# Design review: an antibody Fv against bacterial thioredoxin

The target was bacterial thioredoxin, a small protein that reduces disulfides through a Cys-Gly-Pro-Cys motif.

Target sequence: MAVITITKENFDAEVLRSAQPVLLDFWASWCGPCRMLSPIVDEVAEERTDVKVGKVNVDEQPELAAEFGVMSIPTLLLFENGKLTRQAVGARPKSGVLELLG

Starting Fv: VH: QVQLQQSGAELSKPGASVKMSCKASGYFFYLMYIHWIKQRPGQGLEWIGYINDGLHTAEYNQNFKDKATLTADKSSSTAYMELSSLTSEDSAVYYCARFGFHMEYWGQGTTLTVSS VL: DIQLTQSPSSLAVSAGDNVTMSCKSSQSNENNEDAGQNLAWYQQKPGQSPKLLIYWVSKLHSGVPDRFTGSGSGTDFTLTISRVQVEDLAIYYCHQWLSGQTFGGGTKLEIK

Folding the sequences together gives this model.
Amino acid sequence: MAVITITKENFDAEVLRSAQPVLLDFWASWCGPCRMLSPIVDEVAEERTDVKVGKVNVDEQPELAAEFGVMSIPTLLLFENGKLTRQAVGARPKSGVLELLG
Amino acid sequence: QVQLQQSGAELSKPGASVKMSCKASGYFFYLMYIHWIKQRPGQGLEWIGYINDGLHTAEYNQNFKDKATLTADKSSSTAYMELSSLTSEDSAVYYCARFGFHMEYWGQGTTLTVSS
Amino acid sequence: DIQLTQSPSSLAVSAGDNVTMSCKSSQSNENNEDAGQNLAWYQQKPGQSPKLLIYWVSKLHSGVPDRFTGSGSGTDFTLTISRVQVEDLAIYYCHQWLSGQTFGGGTKLEIK
């Protein structure tokens, strides 16, 4: 599945009203650990057709970062039926991302 | 724009309990990581804990585990803190806050006075 | 449980002076799993809520004058204010969130 760029304008449609679970990757371009996690998230998006994957740039989307209390990046959030159900802070191997998805 | 509106000043007696509120309004109306901070007159900031209604979790400073109870009501977008067994040491300004980097939000504070 | 110790507890300076204050952590504030170090500086003016100045040790919050500078690593962190202005009269707090949440005791800055 293609990774979706998430903004405050499309958040409701793509995340809150999604029929599928949504995994969000909160990141910034200057963040070294984010650069390590990003290709792993891309691999998960290609392998899992049962999960929507989106990325939130915290420098471009400060309201979304603040809304979810994101104080560290990278941060992964999992939404199910429009509700936040899981969180993981920090870079992790692919097995750790897959474990978050359950 | 997001705002945190706290309930008004409280005057209480030793041994009583008080429950104060922090209503979130603005863009998203979510109760994610509402922190509570105590500041006694002329003293520094002391973190009490946070409530995360989205993940149904709370975390407390060890010093406040037996003093404070944090709750939230998603339907009204309001976080609550109840302080029990009040003493004069509980007289302070209490802030609610949602920490952020590019955008941060603090309530205006609720003053609690505990007098005998 | 990370404790933050700020020094000095207070100081008084003339407008135009440069000021340096310290925040020391009881253990290293570094983490390989996320970006930067989880330390921020807040300014609290009399009768007001605290306001964010610096996050991730050295990143300037929007709207904060560039005469505020944050630096440090590991256990030792510094806030520097160049050419102090009268409006900088405040108490300054450091804050960490690597393990729990902790504020330093504050440094009170007075302008003569």

The site ran from the loop holding W30 and C31, across the helical face bearing P62, E63, E67 and F68, to the loop from G69 to P74 and the strand from L84 to Q87. Numbering is sequential along each chain rather than by an antibody scheme. Binder residues are always marked heavy or light, and all others belong to the target.

All structures and outcomes here were model predictions, so experiments might show something different. Each round mutated the parent sequence, meaning the best design up to that point, and was compared with it.

## The heavy-chain loops and light CDR3

In round 1, heavy R98->W and heavy F101->A undermined the predicted interaction. Heavy R98 had formed a salt bridge with E67, whereas the tryptophan lay against E67 and hydrogen-bonded to the A66 backbone. Heavy A101 still touched M71 and added a backbone hydrogen bond with V70. Losing the charge pair, or the ring beside M71, may have outweighed these new bonds. Neither mutation was kept.

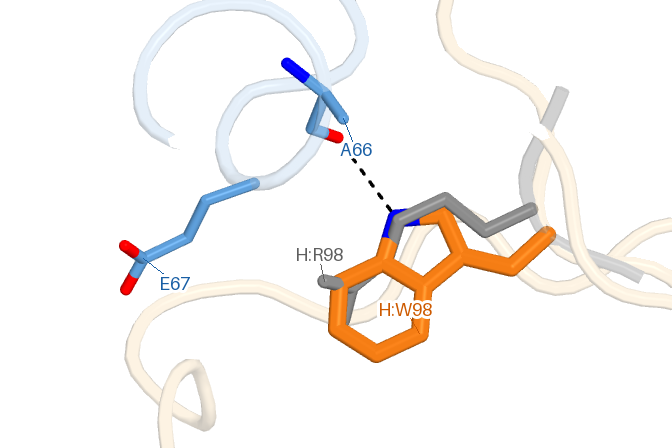
Heavy R98->W beside target A66 and E67, with the old side chain gray, the new one orange and target residues blue, as in all close-ups. Here and below, any dashes link polar atoms that lie close in one sampled model; the text counts only contacts that most of the models share.

In round 2, heavy Y27->W and heavy L55->Y made the Fv bind far worse in the model, and both were discarded. Heavy Y27 had made no consistent contact, while heavy L55 had rested along the strand from L84 to Q87. The variant could not be placed reliably on the target, so its contacts offered no explanation.

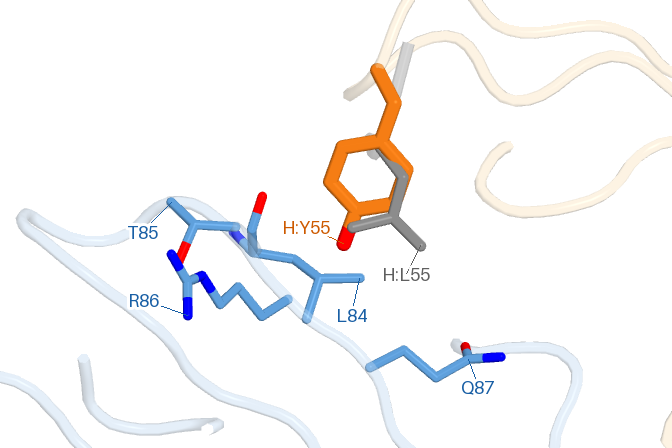
Heavy L55->Y near target L84 to Q87, with the variant overlaid on the earlier design's pose.

In round 3, with heavy F101->N and light W97->Y, the predicted hold on the target was far weaker. Both original rings had touched M71, and light W97 had also hydrogen-bonded to its backbone. No dependable pose emerged. Methionine suits a nonpolar surround, which a polar amide and a smaller ring may have failed to supply. The parent sequence stayed.

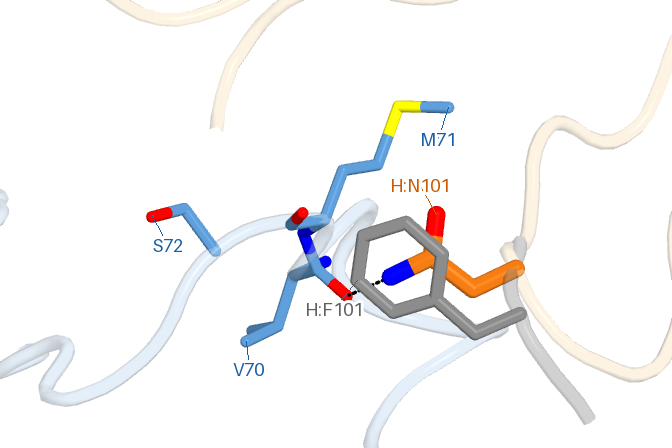
Heavy F101->N near target V70, M71 and S72.

Round 4 combined heavy Y33->P, light N32->R and light D34->G, and roughly matched the parent sequence in predicted binding. The proline lost the tyrosine's hydrogen bond to Q87 but stayed against G69 and reached F68. Light G34 gave up the aspartate's contact with S72, and light position 32 only grazed P33 before and after. Heavy F101 meanwhile moved from M71 toward W30, V58 and V70. The bond to Q87 appeared dispensable, but nothing was carried forward.

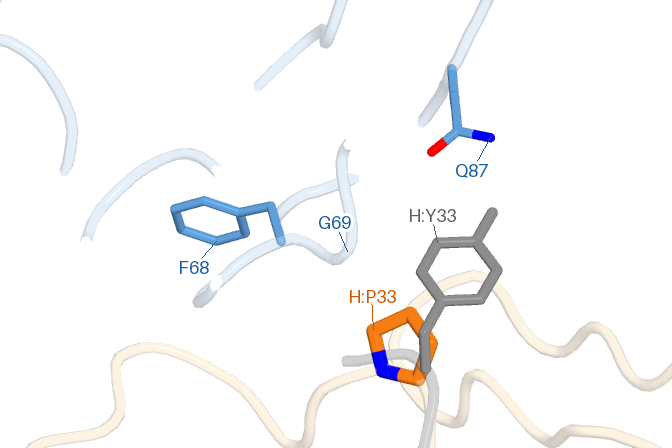
Heavy Y33->P with target F68, G69 and Q87.

## The helical face and the L84 strand

In round 5, heavy F101->L and heavy M103->F severely undermined the computed interaction and were rejected. The leucine kept M71, added V58 and I73, and formed a backbone bond with V70. Heavy F103, however, touched only P62, where methionine had also reached E63. Farther away, light E33 lost its backbone bond with A91, light A35 left W30 and heavy L55 left R86. A rigid ring against the helix may have fitted less well than flexible methionine, straining the wider interface.

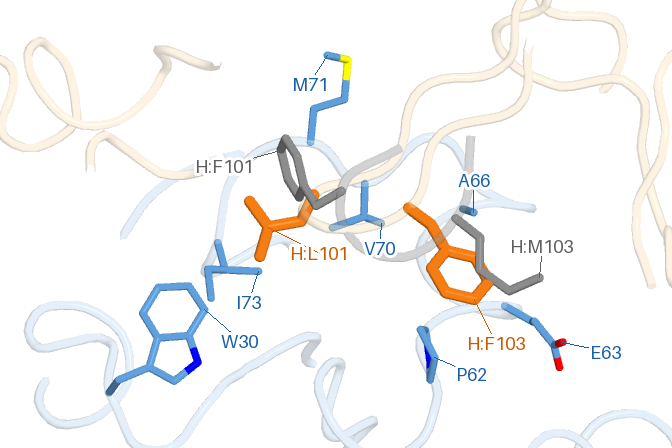
Heavy F101->L and heavy M103->F among target W30, P62, E63, A66, V70, M71 and I73.

In round 6, heavy L55->F and heavy F101->L left predicted binding about the same and were not adopted. Phenylalanine covered the same stretch from L84 to Q87, leucine took over the contact with M71, and heavy L31 gained F68. Both swaps preserved nonpolar bulk. Since heavy L101 was tolerated here, heavy M103->F became the likelier cause of the loss in round 5.

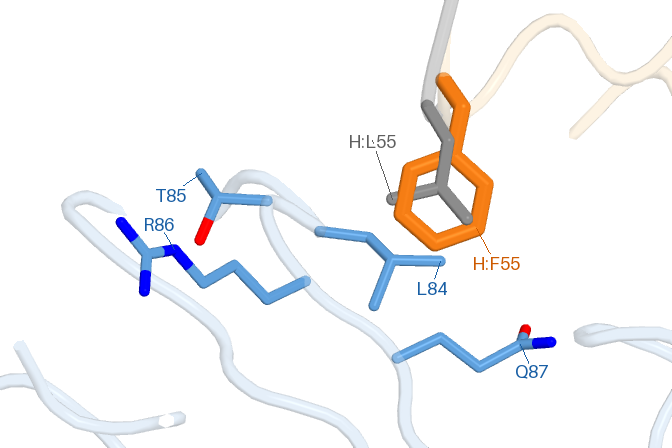
Heavy L55->F along target L84 to Q87.

In round 7, the variant with heavy Y27->S and heavy Y33->A had an essentially unchanged predicted hold. The serine gained a hydrogen bond to E67, while the alanine lost the bond to Q87 and only brushed E67, F68 and G69. Heavy F101 picked up S72 and I73, but light W56 lost its bond to the M71 backbone. Gains and losses may have balanced, and heavy position 33 again seemed forgiving. The parent sequence remained.

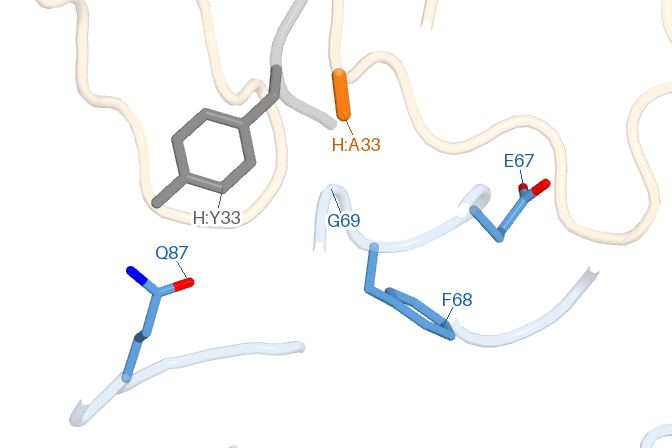
Heavy Y33->A near target E67, F68, G69 and Q87.

Round 8 introduced heavy F28->R, heavy L31->F and light D34->T, and outperformed the parent sequence in predicted binding. Heavy L31 had lacked a stable contact, but the phenylalanine settled against F68 and L84, and neighboring heavy Y30 reached F11. Light position 34 traded S72 for I73, a suitable partner for threonine's methyl group. Heavy R28 largely withdrew from E67, which the phenylalanine had touched, and heavy Y33 lost its bond to Q87. Better coverage of nonpolar surface was a plausible explanation, although no mutation could be credited alone. All three entered the parent sequence.

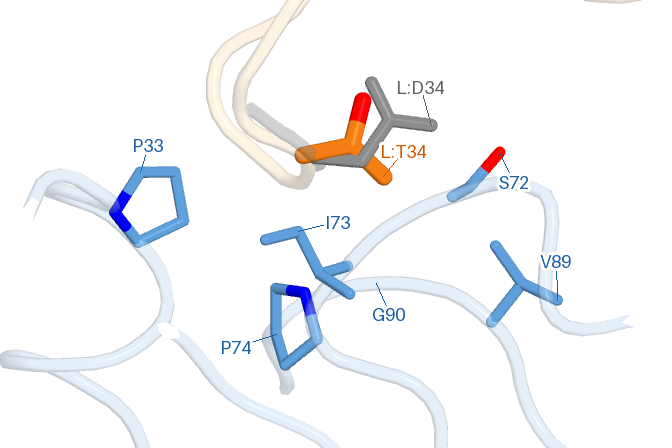
Light D34->T among target P33, S72, I73, P74, V89 and G90.

In round 9, heavy L55->M and heavy H102->S weakened the modelled interaction and were dropped. Methionine kept L84 through R86 but missed Q87, and the small serine scarcely reached P62, against which the histidine ring had rested. Either loss of surface contact could have been responsible.

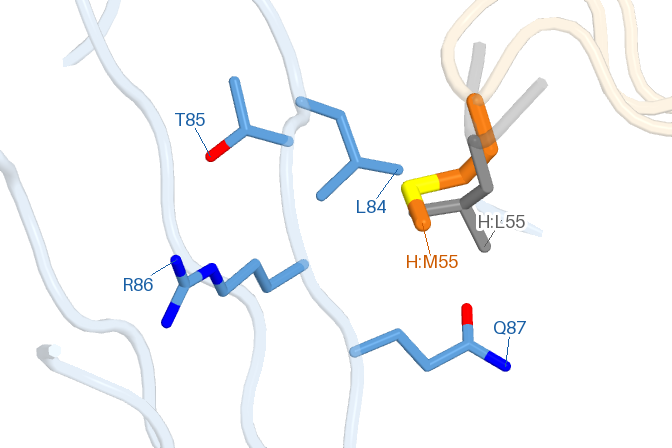
Heavy L55->M along target L84 to Q87.

In round 10, heavy L55->N, heavy R98->F and heavy F101->L made predicted binding far worse. In the parent sequence these positions had met the L84 strand, the E67 backbone and M71, respectively, but the variant had no trustworthy pose. Asparagine offered less nonpolar surface, and phenylalanine could not donate arginine's hydrogen bond. Those two were the stronger suspects, given the earlier tolerance of heavy L101. None was retained.

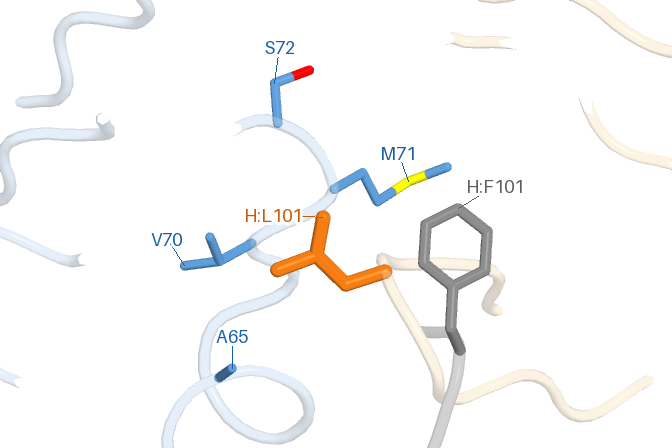
Heavy F101->L near target A65, V70, M71 and S72, with the variant overlaid on the earlier design's pose.

## The M71 loop and the W30 edge

In round 11, with heavy F101->L and light G36->P, the predicted hold was stronger, and this variant became the parent sequence. Leucine touched M71 as phenylalanine had. Light G36 had skimmed W30, and the proline made no lasting contact. The changes lay around them: light Q37 met W30, light W56 met V58, and light K59 formed a salt bridge with D59. Light T34 and light W56 left I73, and heavy Y30 left F11. Proline restricts the backbone and may have set light CDR1 in a favorable shape, though it was never tested alone.

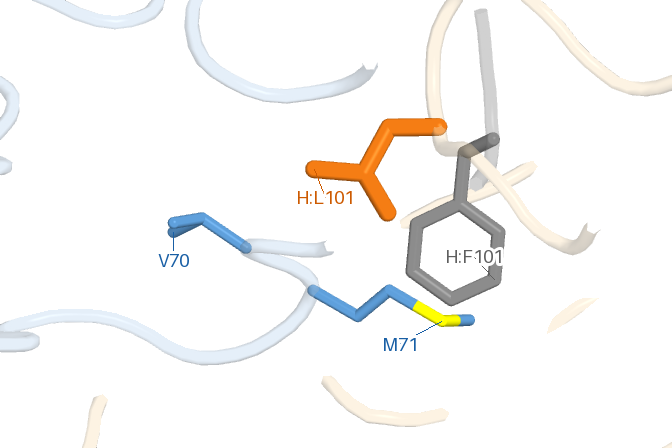
Heavy F101->L beside target V70 and M71.

Round 12, carrying heavy T57->I and heavy F99->Q, about equaled the parent sequence in computed binding and was not taken forward. Heavy position 57 stayed clear of the target. The glutamine kept the contact with M71 and hydrogen-bonded to the G69 backbone, which may have compensated for the missing ring. Heavy R28 gained a salt bridge with D12, while heavy Y27 lost a hydrogen bond to E67 and heavy Y30 lost packing against E67 and F68.

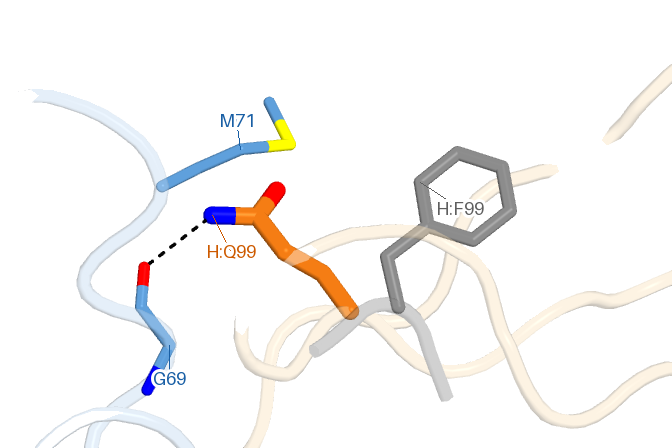
Heavy F99->Q with target G69 and M71.

In round 13, heavy G54->A and light A35->E left the predicted interaction largely undisturbed. The added methyl group firmed up a faint contact with L84. Light E35 kept C31 and the backbone bond with I73, and exchanged W30 for P33 and a hydrogen bond to the G32 backbone. Light P36 replaced light Q37 against W30. The longer side chain apparently had room but brought no net advantage, so the parent sequence stood.

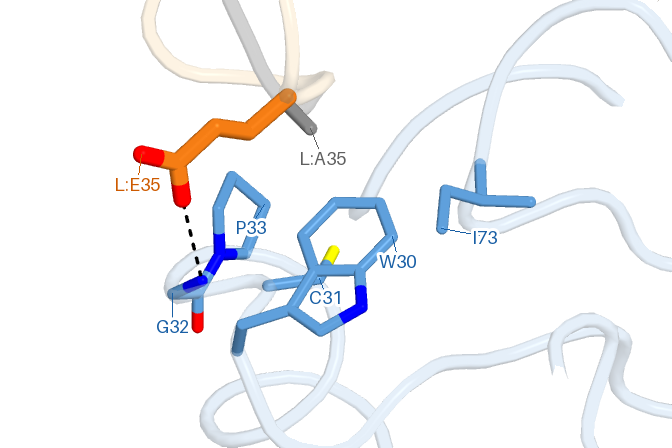
Light A35->E among target W30, C31, G32, P33 and I73.

In round 14, light E33->F and light A35->E made the Fv bind worse in the model, and both were set aside. Light F33 kept the backbone bond with A91 and added contact with G90. Light E35 again bonded to G32 and I73, but now touched neither W30 nor C31, and light W56 lost V58. Round 13 pointed toward the phenylalanine or the pairing as the cause, perhaps through a small displacement of the loop.

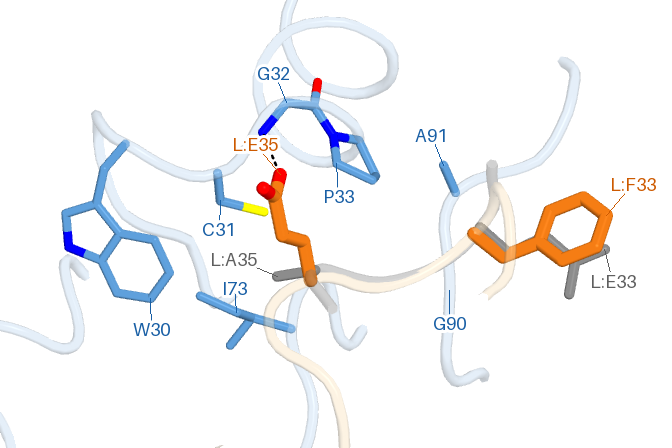
Light A35->E and light E33->F with target W30 to P33, I73, G90 and A91.

In round 15, with light A35->E, light K59->R and light W97->S, the predicted hold was far weaker. Light E35 kept the alanine's contacts and added the G32 bond. Light R59 lay against W30 instead of pairing with D59. Light S97 hardly reached M71, losing the tryptophan's packing and its hydrogen bonds to the M71 backbone and S72. The pose shifted, and heavy F31 left L84. Loss of the tryptophan, the salt bridge or both probably mattered, and the variant was rejected.

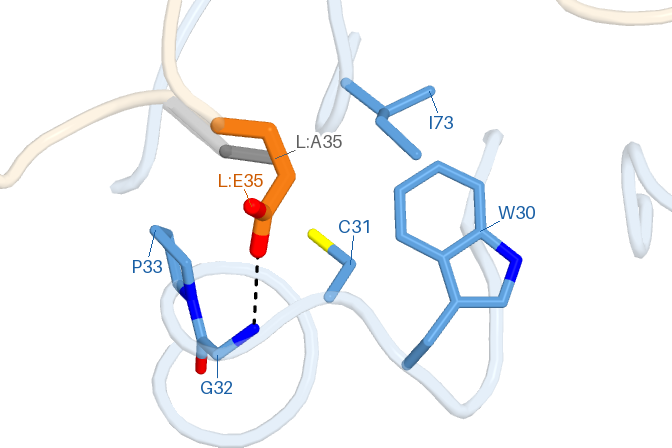
Light A35->E near target W30, C31, G32, P33 and I73.

## The final interface

The best design came from round 11 and carried heavy F28->R, heavy L31->F, heavy F101->L, light D34->T and light G36->P. Its interface was modelled with confidence, and it was predicted to bind far better than the starting Fv.

Final Fv: VH: QVQLQQSGAELSKPGASVKMSCKASGYRFYFMYIHWIKQRPGQGLEWIGYINDGLHTAEYNQNFKDKATLTADKSSSTAYMELSSLTSEDSAVYYCARFGLHMEYWGQGTTLTVSS VL: DIQLTQSPSSLAVSAGDNVTMSCKSSQSNENNETAPQNLAWYQQKPGQSPKLLIYWVSKLHSGVPDRFTGSGSGTDFTLTISRVQVEDLAIYYCHQWLSGQTFGGGTKLEIK

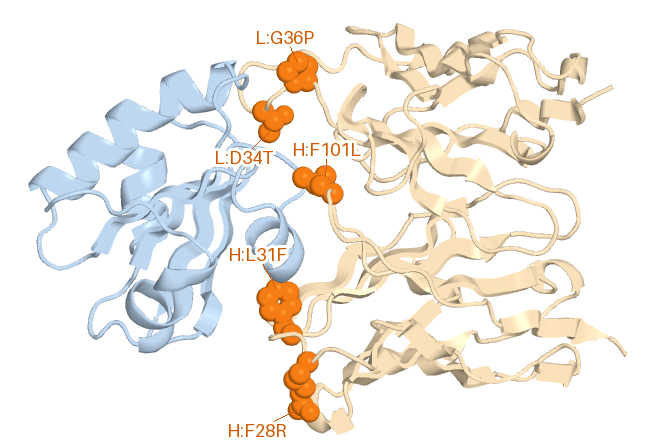
The whole final complex, with the target pale blue, the binder pale orange and side chains that differ from the start as orange spheres.

Although mutations were always tested in groups, the predictions favored a largely nonpolar enclosure of M71, built from light W56, light W97, heavy F99 and heavy L101, with both tryptophans bonding to its backbone. They also favored aromatics at heavy 30 and 31 over F68, leucine or phenylalanine at heavy 55 along the L84 strand, and heavy H102 and heavy M103 against the helix. Heavy R98 supplied a hydrogen-bond donor for E67, and light K59 a positive charge for D59. Light CDR1, with threonine at 34 and proline at 36, held backbone bonds to I73 and A91. Heavy 33, heavy 99 and light 35 tolerated change.

The predictions argued for avoiding replacements of light W97, aromatics at heavy 98, heavy 103 or light 33, and serine at heavy 102. Variants with tyrosine, asparagine or methionine at heavy 55, or alanine or asparagine at heavy 101, also fared worse. Extra hydrogen bonds alone did not reliably improve predicted binding.